Side-chain replacements in a minibinder against a bacterial RelE family toxin

The target is the RelE family toxin component of a bacterial toxin-antitoxin system.

Target sequence: MAIRSFLHPGLERFARTGDTSGIVAQHAPKLNQLLAQLSFSGGSSLHLKQVPGFHSVKLKFQTELYAVKVNASWRLIFRIENGEICDLDYVQYH

Starting minibinder, 79 residues: MFDDELDRLNDLVAEYRDGKRPAAEVARYIDELMRAISARLDEMARRPMTRAQEAERDRVVSIFIVLATAFRRLVAANQ

The two are predicted to dock like this:
Amino acid sequence: MAIRSFLHPGLERFARTGDTSGIVAQHAPKLNQLLAQLSFSGGSSLHLKQVPGFHSVKLKFQTELYAVKVNASWRLIFRIENGEICDLDYVQYH
Amino acid sequence: MFDDELDRLNDLVAEYRDGKRPAAEVARYIDELMRAISARLDEMARRPMTRAQEAERDRVVSIFIVLATAFRRLVAANQ
Repeated sequence: MAIRSFLHPGLERFARTGDTSGIVAQHAPKLNQLLAQLSFSGGSSLHLKQVPGFHSVKLKFQTELYAVKVNASWRLIFRIENGEICDLDYVQYH
Repeated sequence: MFDDELDRLNDLVAEYRDGKRPAAEVARYIDELMRAISARLDEMARRPMTRAQEAERDRVVSIFIVLATAFRRLVAANQ
């Protein structure tokens, strides 16, 4: 499986069941699109660079963190480990 | 924007790993950088932006969110 772990329980529930109670319901179509794109890309940075709104931020005290845009203020953020997406989180800039 | 500041942060982190800089100084720099980014984002939000400016805003928001995540992990690791 291309997504190994989630840090956001509401996003995980949405991904597994379609239950929108733990996410912003209006984001559901975009999150479905992004989850599919992330699953298809597998942890390949080459393929991930083709996802609109993809960014990588290299910090030396931890593995590189990646972000994909949900909208102007929301991101999915994650790590890649052994070709898998790990610690997928769903975060708002306040 | 903020590329030089991120390069500086990575240098501070290398010094921290070498035992030459306390974690508190790295944490303070991250906090100051996040405040600078937030101020810049507030400034940008006051006026309409070009497509290029919107793309840069989107990148900077991603940097902020990643920094906030990294800051939390640094603090947790040093408790």

All structures and outcomes below are model predictions, and none has been checked by experiment.

Design 1. I65V yielded a binder predicted to grip the target about as firmly as the starting design. The binder's I65, on helix 3, lay against target residues R75, I77, V91 and Y93. Valine, also branched and nonpolar but one carbon smaller, reached the same residues, which probably explains why little changed. The starting design remained the running best.

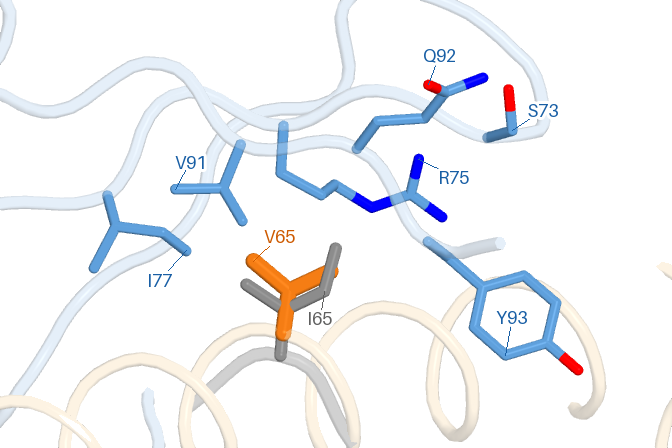
I65V beside target R75, I77, V91 and Y93, with the old side chain in gray, the new one in orange and target residues in blue. Dashes in these pictures mark polar contacts in a single prediction; the text follows the consensus of the predictions, so the two can differ.

Design 2. Predicted affinity for the N10S variant went up. On binder helix 1, N10 had hydrogen-bonded to the backbone of target K58 and K60 and leaned on K60, whereas serine only grazed K60 and F61. Binder L6 now met target L59, L9 met F61, and D7 formed a salt bridge with K60. Meanwhile binder V13 and R17 let go of K60, and A70 left F61. The smaller side chain may have let the helix settle more favorably against this loop. N10S was carried forward in the new running best.

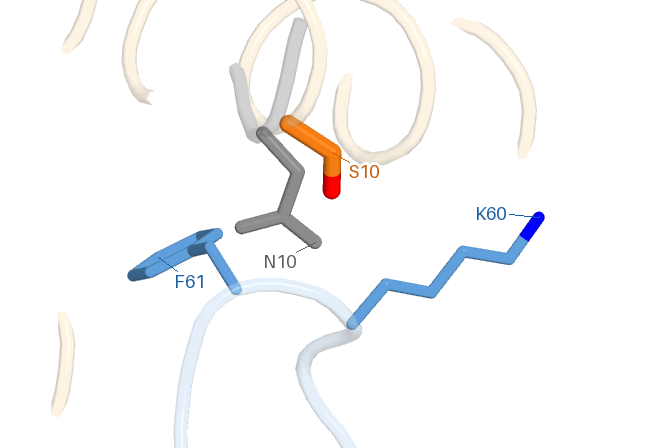
N10S near target K60 and F61, with the old binder laid onto the new pose.

Design 3. For R17Y, the predicted binding was much weaker than that of the running best. R17, on binder helix 1, had hydrogen-bonded to the backbone of target F61. Tyrosine instead touched and hydrogen-bonded to Q62. Binder L9 moved from F61 to L59 and S10 settled against K60, while the L6 contact and D7 salt bridge disappeared. A stiff ring apparently could not stand in for a long, flexible donor reaching the loop backbone.

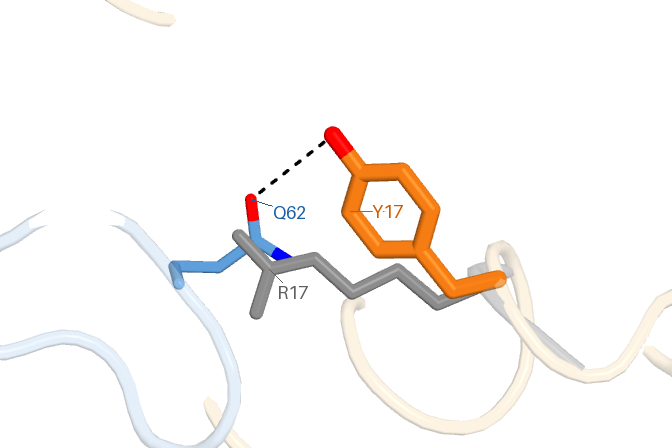
R17Y near target Q62, with the old binder laid onto the new pose.

Design 4. I65V, this time on top of N10S, was likely detrimental to binding relative to the running best. In this background the binder's I65 touched target R75, I77, V91, Q92 and Y93, and valine fell short of R75 and Q92. Isoleucine's extra carbon seemed to matter more in this pose, so a replacement tolerated in one background need not be tolerated in the next.

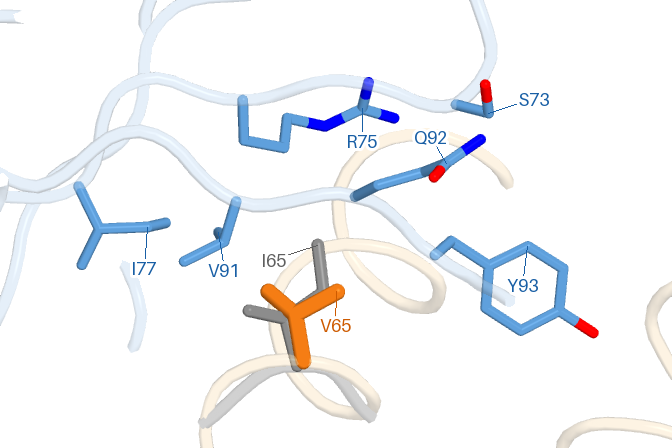
I65V in the N10S background, beside target R75, I77, V91, Q92 and Y93.

Design 5. R59H yielded a binder predicted to grip the target far less firmly than the running best. R59, on binder helix 3, had only brushed target H55 and S56, while histidine rested against H55. Binder S10, R17 and L67 gained contacts with the target's L59 to F61 loop, but L6 lost L59 and I65 lost Q92. These changes did not clearly explain so large a drop, though losing arginine's charge or helix-forming tendency may have contributed.

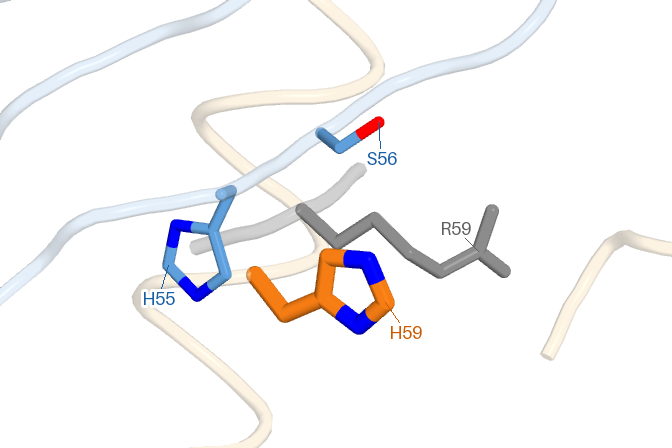
R59H beside target H55 and S56.

Design 6. Predicted affinity for the R17A variant fell below that of the running best. Alanine could not make the arginine's hydrogen bond to the target F61 backbone and had no lasting contact of its own. The rest of binder helix 1 rearranged as it had with tyrosine. Both replacements gave up the same bond, suggesting that it helped hold the helix on the loop.

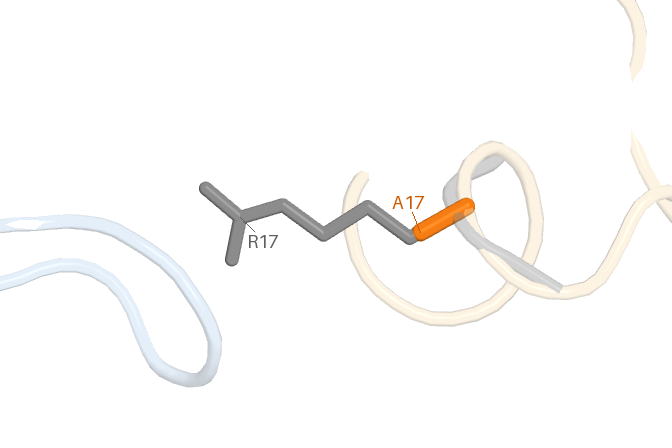
R17A, with the old binder laid onto the new pose and no target residue close enough to draw.

Design 7. With D58A, binding was predicted to be greatly weakened relative to the running best. D58, on binder helix 3, had lain against target K69 and formed salt bridges with both K69 and R75. Alanine kept only the backbone hydrogen bond to R75. Binder S10 gained contact with K60, including a bond to its backbone, but this did not compensate. The two positive target side chains most likely needed a negative partner here.

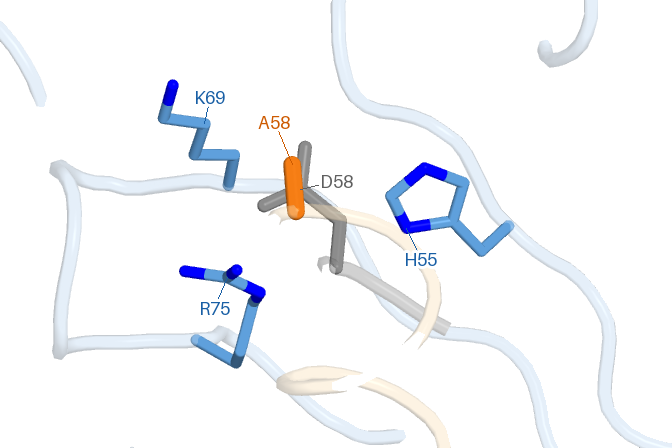
D58A beside target H55, K69 and R75.

Design 8. F64I was likely detrimental to binding compared with the running best. Both the old and new side chains, on binder helix 3, touched target Y93. Binder I65 lost Q92, while S10 and R17 gained contacts with K60 and F61, respectively. A flat aromatic ring plausibly covered the tyrosine better than a branched aliphatic group could.

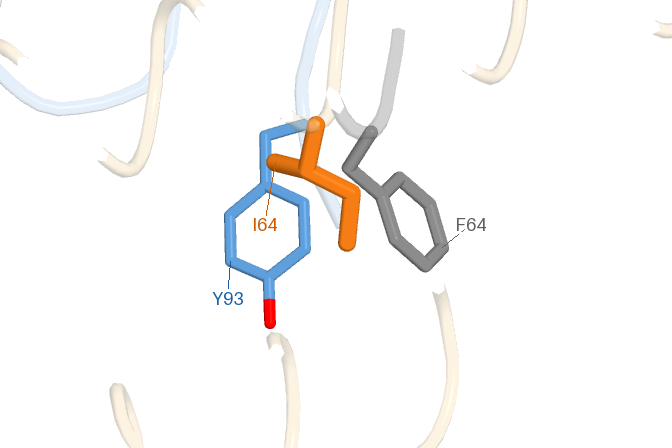
F64I beside target Y93.

Design 9. D7E yielded a binder predicted to hold the target about as firmly as the running best. D7, on binder helix 1, had formed a salt bridge with target K60. Glutamate preserved it and also lay along the lysine. The flexible lysine seemed to accept either length of acid, and the replacement was not carried forward.

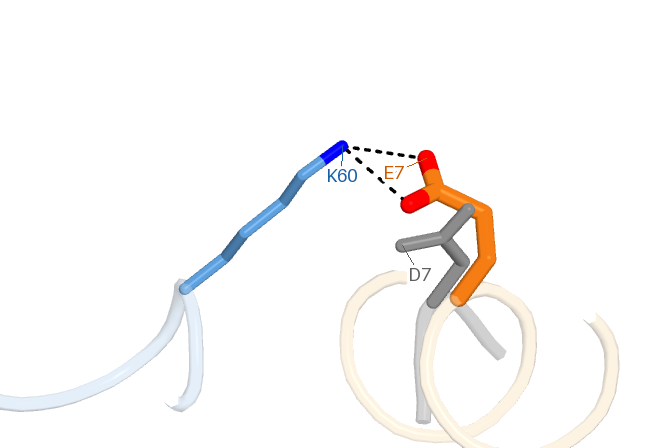
D7E beside target K60.

Design 10. Predicted affinity for the I65F variant dropped sharply from the running best. Phenylalanine touched the same target residues as isoleucine: R75, I77, V91, Q92 and Y93. However, binder V61 lost Y93, although S10 gained K60 and A70 gained F61. The ring was probably too bulky or the wrong shape for this spot, despite keeping its partners.

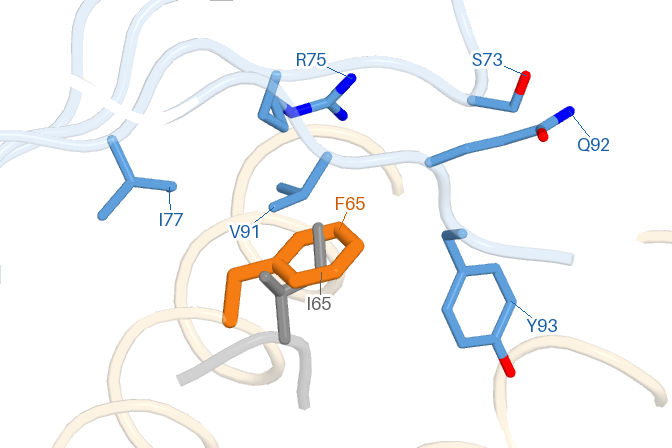
I65F beside target R75, I77, V91, Q92 and Y93.

Design 11. For I65T, the modelled binding was weaker than that of the running best. Threonine retained target R75, I77, V91 and Y93 but lost Q92, and the pose shifted. Binder T69 reached I77, L9 traded F61 for L59, and L6 came away from L59. A smaller side chain with a hydroxyl presumably suited this largely nonpolar patch less well. Together with valine and phenylalanine, this pointed to a preference for isoleucine's size and shape.

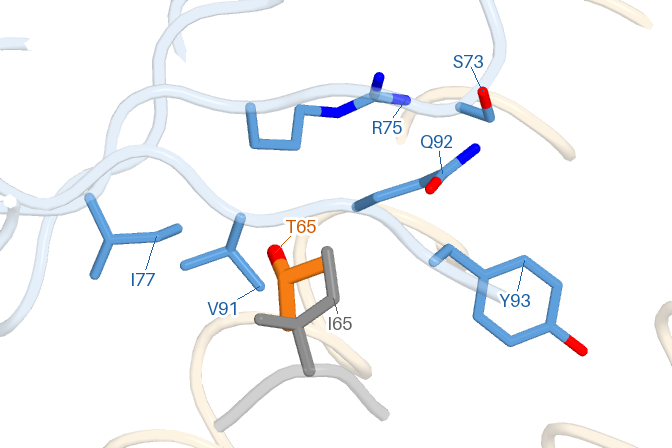
I65T beside target R75, I77, V91, Q92 and Y93.

Design 12. A52E was likely neutral for binding relative to the running best. Neither alanine nor glutamate at this position on binder helix 3 made steady contact with the target, so the added charge apparently had no partner to attract or repel. The running best kept A52.

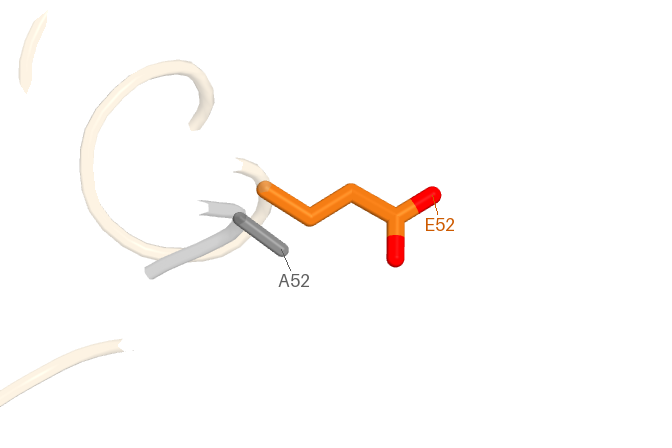
A52E, with no target residue close enough to draw.

Design 13. L6W yielded a binder predicted to grip the target less firmly than the running best. L6, on binder helix 1, had touched target L59, but tryptophan found no steady partner. The K60 salt bridge passed from binder D7 to D11, and S10 and L67 picked up K60 and L59, respectively. Binder L9 lost F61 and I65 lost Q92. The large ring may have disturbed the helix's seating without contributing a contact itself.

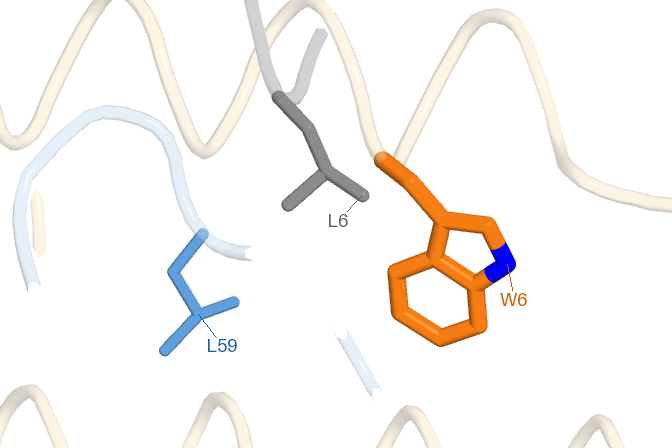
L6W near target L59.

Design 14. Predicted affinity for the V13L variant went far below that of the running best. V13, on binder helix 1, had rested on target F61, and leucine reached both F61 and L59. Binder S10 gained a hydrogen bond to the K60 backbone and touched that residue, but L6, D7 and L9 all lost their partners. The longer side chain may have crowded the loop and displaced its binder neighbors.

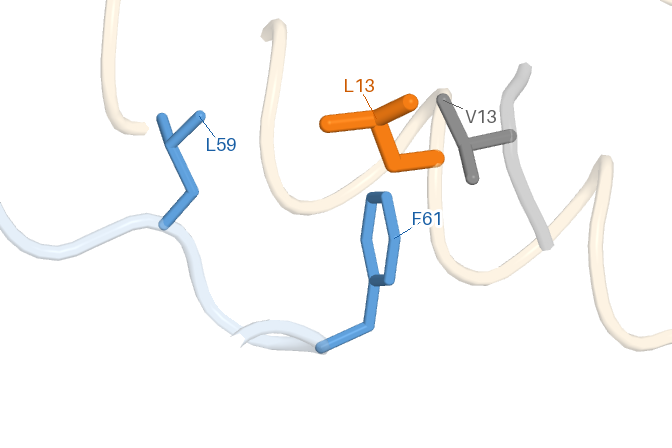
V13L beside target L59 and F61.

Design 15. With Y16F, binding was predicted to improve on the running best. Neither residue, on binder helix 1, touched the target steadily. Elsewhere, binder S10 met K60, D11 added a salt bridge to K60, and A14 met F61, while L6, L9 and L41 lost L59, F61 and Y93, respectively. Removing the hydroxyl perhaps changed how the binder's own helices fitted together, but the contacts alone did not explain the gain. Y16F joined N10S in the running best.

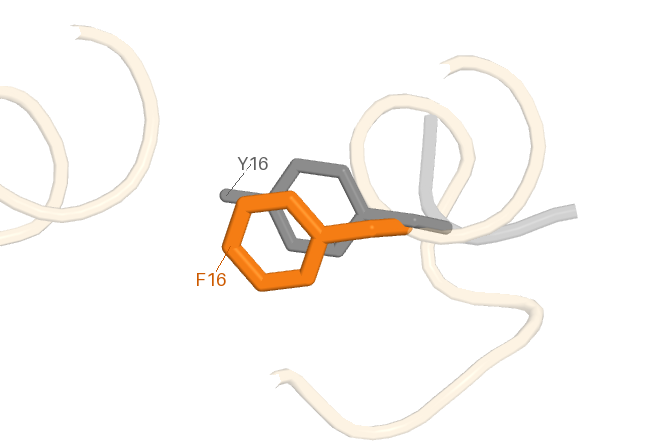
Y16F, with the old binder laid onto the new pose and no target residue close enough to draw.

Design 16. M34F was likely detrimental to binding relative to the running best. M34, on binder helix 2, had lain against target Y93 and hydrogen-bonded to it through its own backbone. Phenylalanine held neither contact. Binder L6 and L9 returned to the L59 to F61 loop and S10 bonded to the K60 backbone, but the D7 and D11 salt bridges and the A14 contact were lost. Flexible methionine probably fitted beside Y93 where a rigid ring could not.

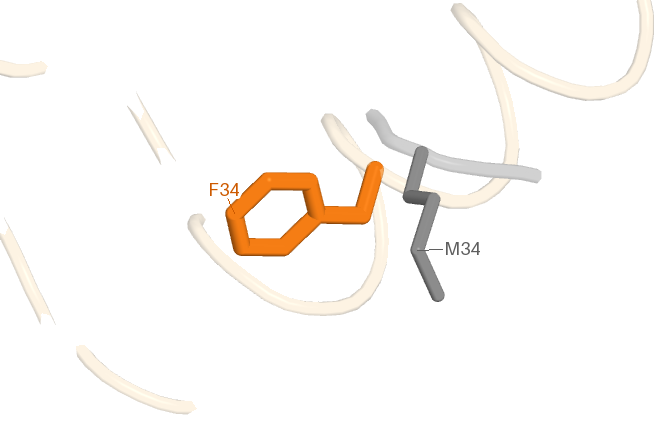
M34F, with the old binder laid onto the new pose and no target residue close enough to draw.

The overall best was design 15, carrying N10S and Y16F. It was predicted to bind far better than the starting design, with a confidently modelled interface.

Final sequence: MFDDELDRLSDLVAEFRDGKRPAAEVARYIDELMRAISARLDEMARRPMTRAQEAERDRVVSIFIVLATAFRRLVAANQ

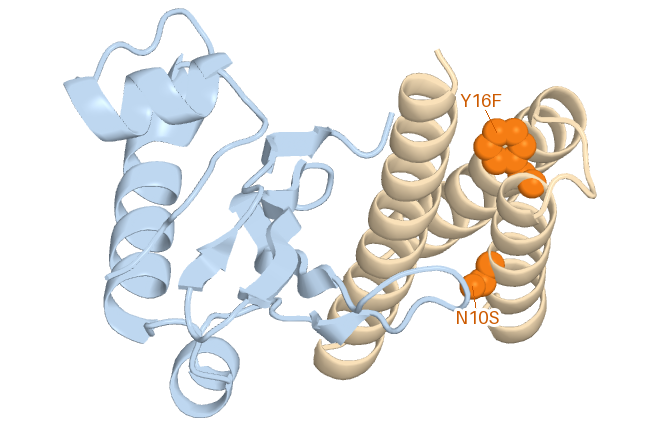
The final complex, with the target in pale blue, the binder in pale orange and the side chains changed by N10S and Y16F as orange spheres.

The predictions favored a binder whose helix 3 supplied charge pairing and closely fitted nonpolar side chains. That meant an acid at binder position 58 for target K69 and R75, isoleucine at 65 against R75, I77, V91 and Y93, and an aromatic ring at 64 against Y93. Arginine was preferred to histidine at 59, and methionine to phenylalanine at 34 on helix 2. The final model also placed binder V66 against target V57, L59, L65 and I77, and paired binder R73 with target D89, though neither position was varied.

Along the target's L59 to F61 loop, the predictions favored a small serine at binder position 10, a compact valine at 13 and arginine at 17 to reach the F61 backbone. Either acid served at 7 opposite K60, and phenylalanine was preferred at 16, just outside the interface. They argued against removing the charge at 58, replacing R17 with tyrosine or alanine, putting a smaller or polar residue at 65, and adding bulk at 6, 13, 34 or 65, even where the larger side chain touched as much of the target or more.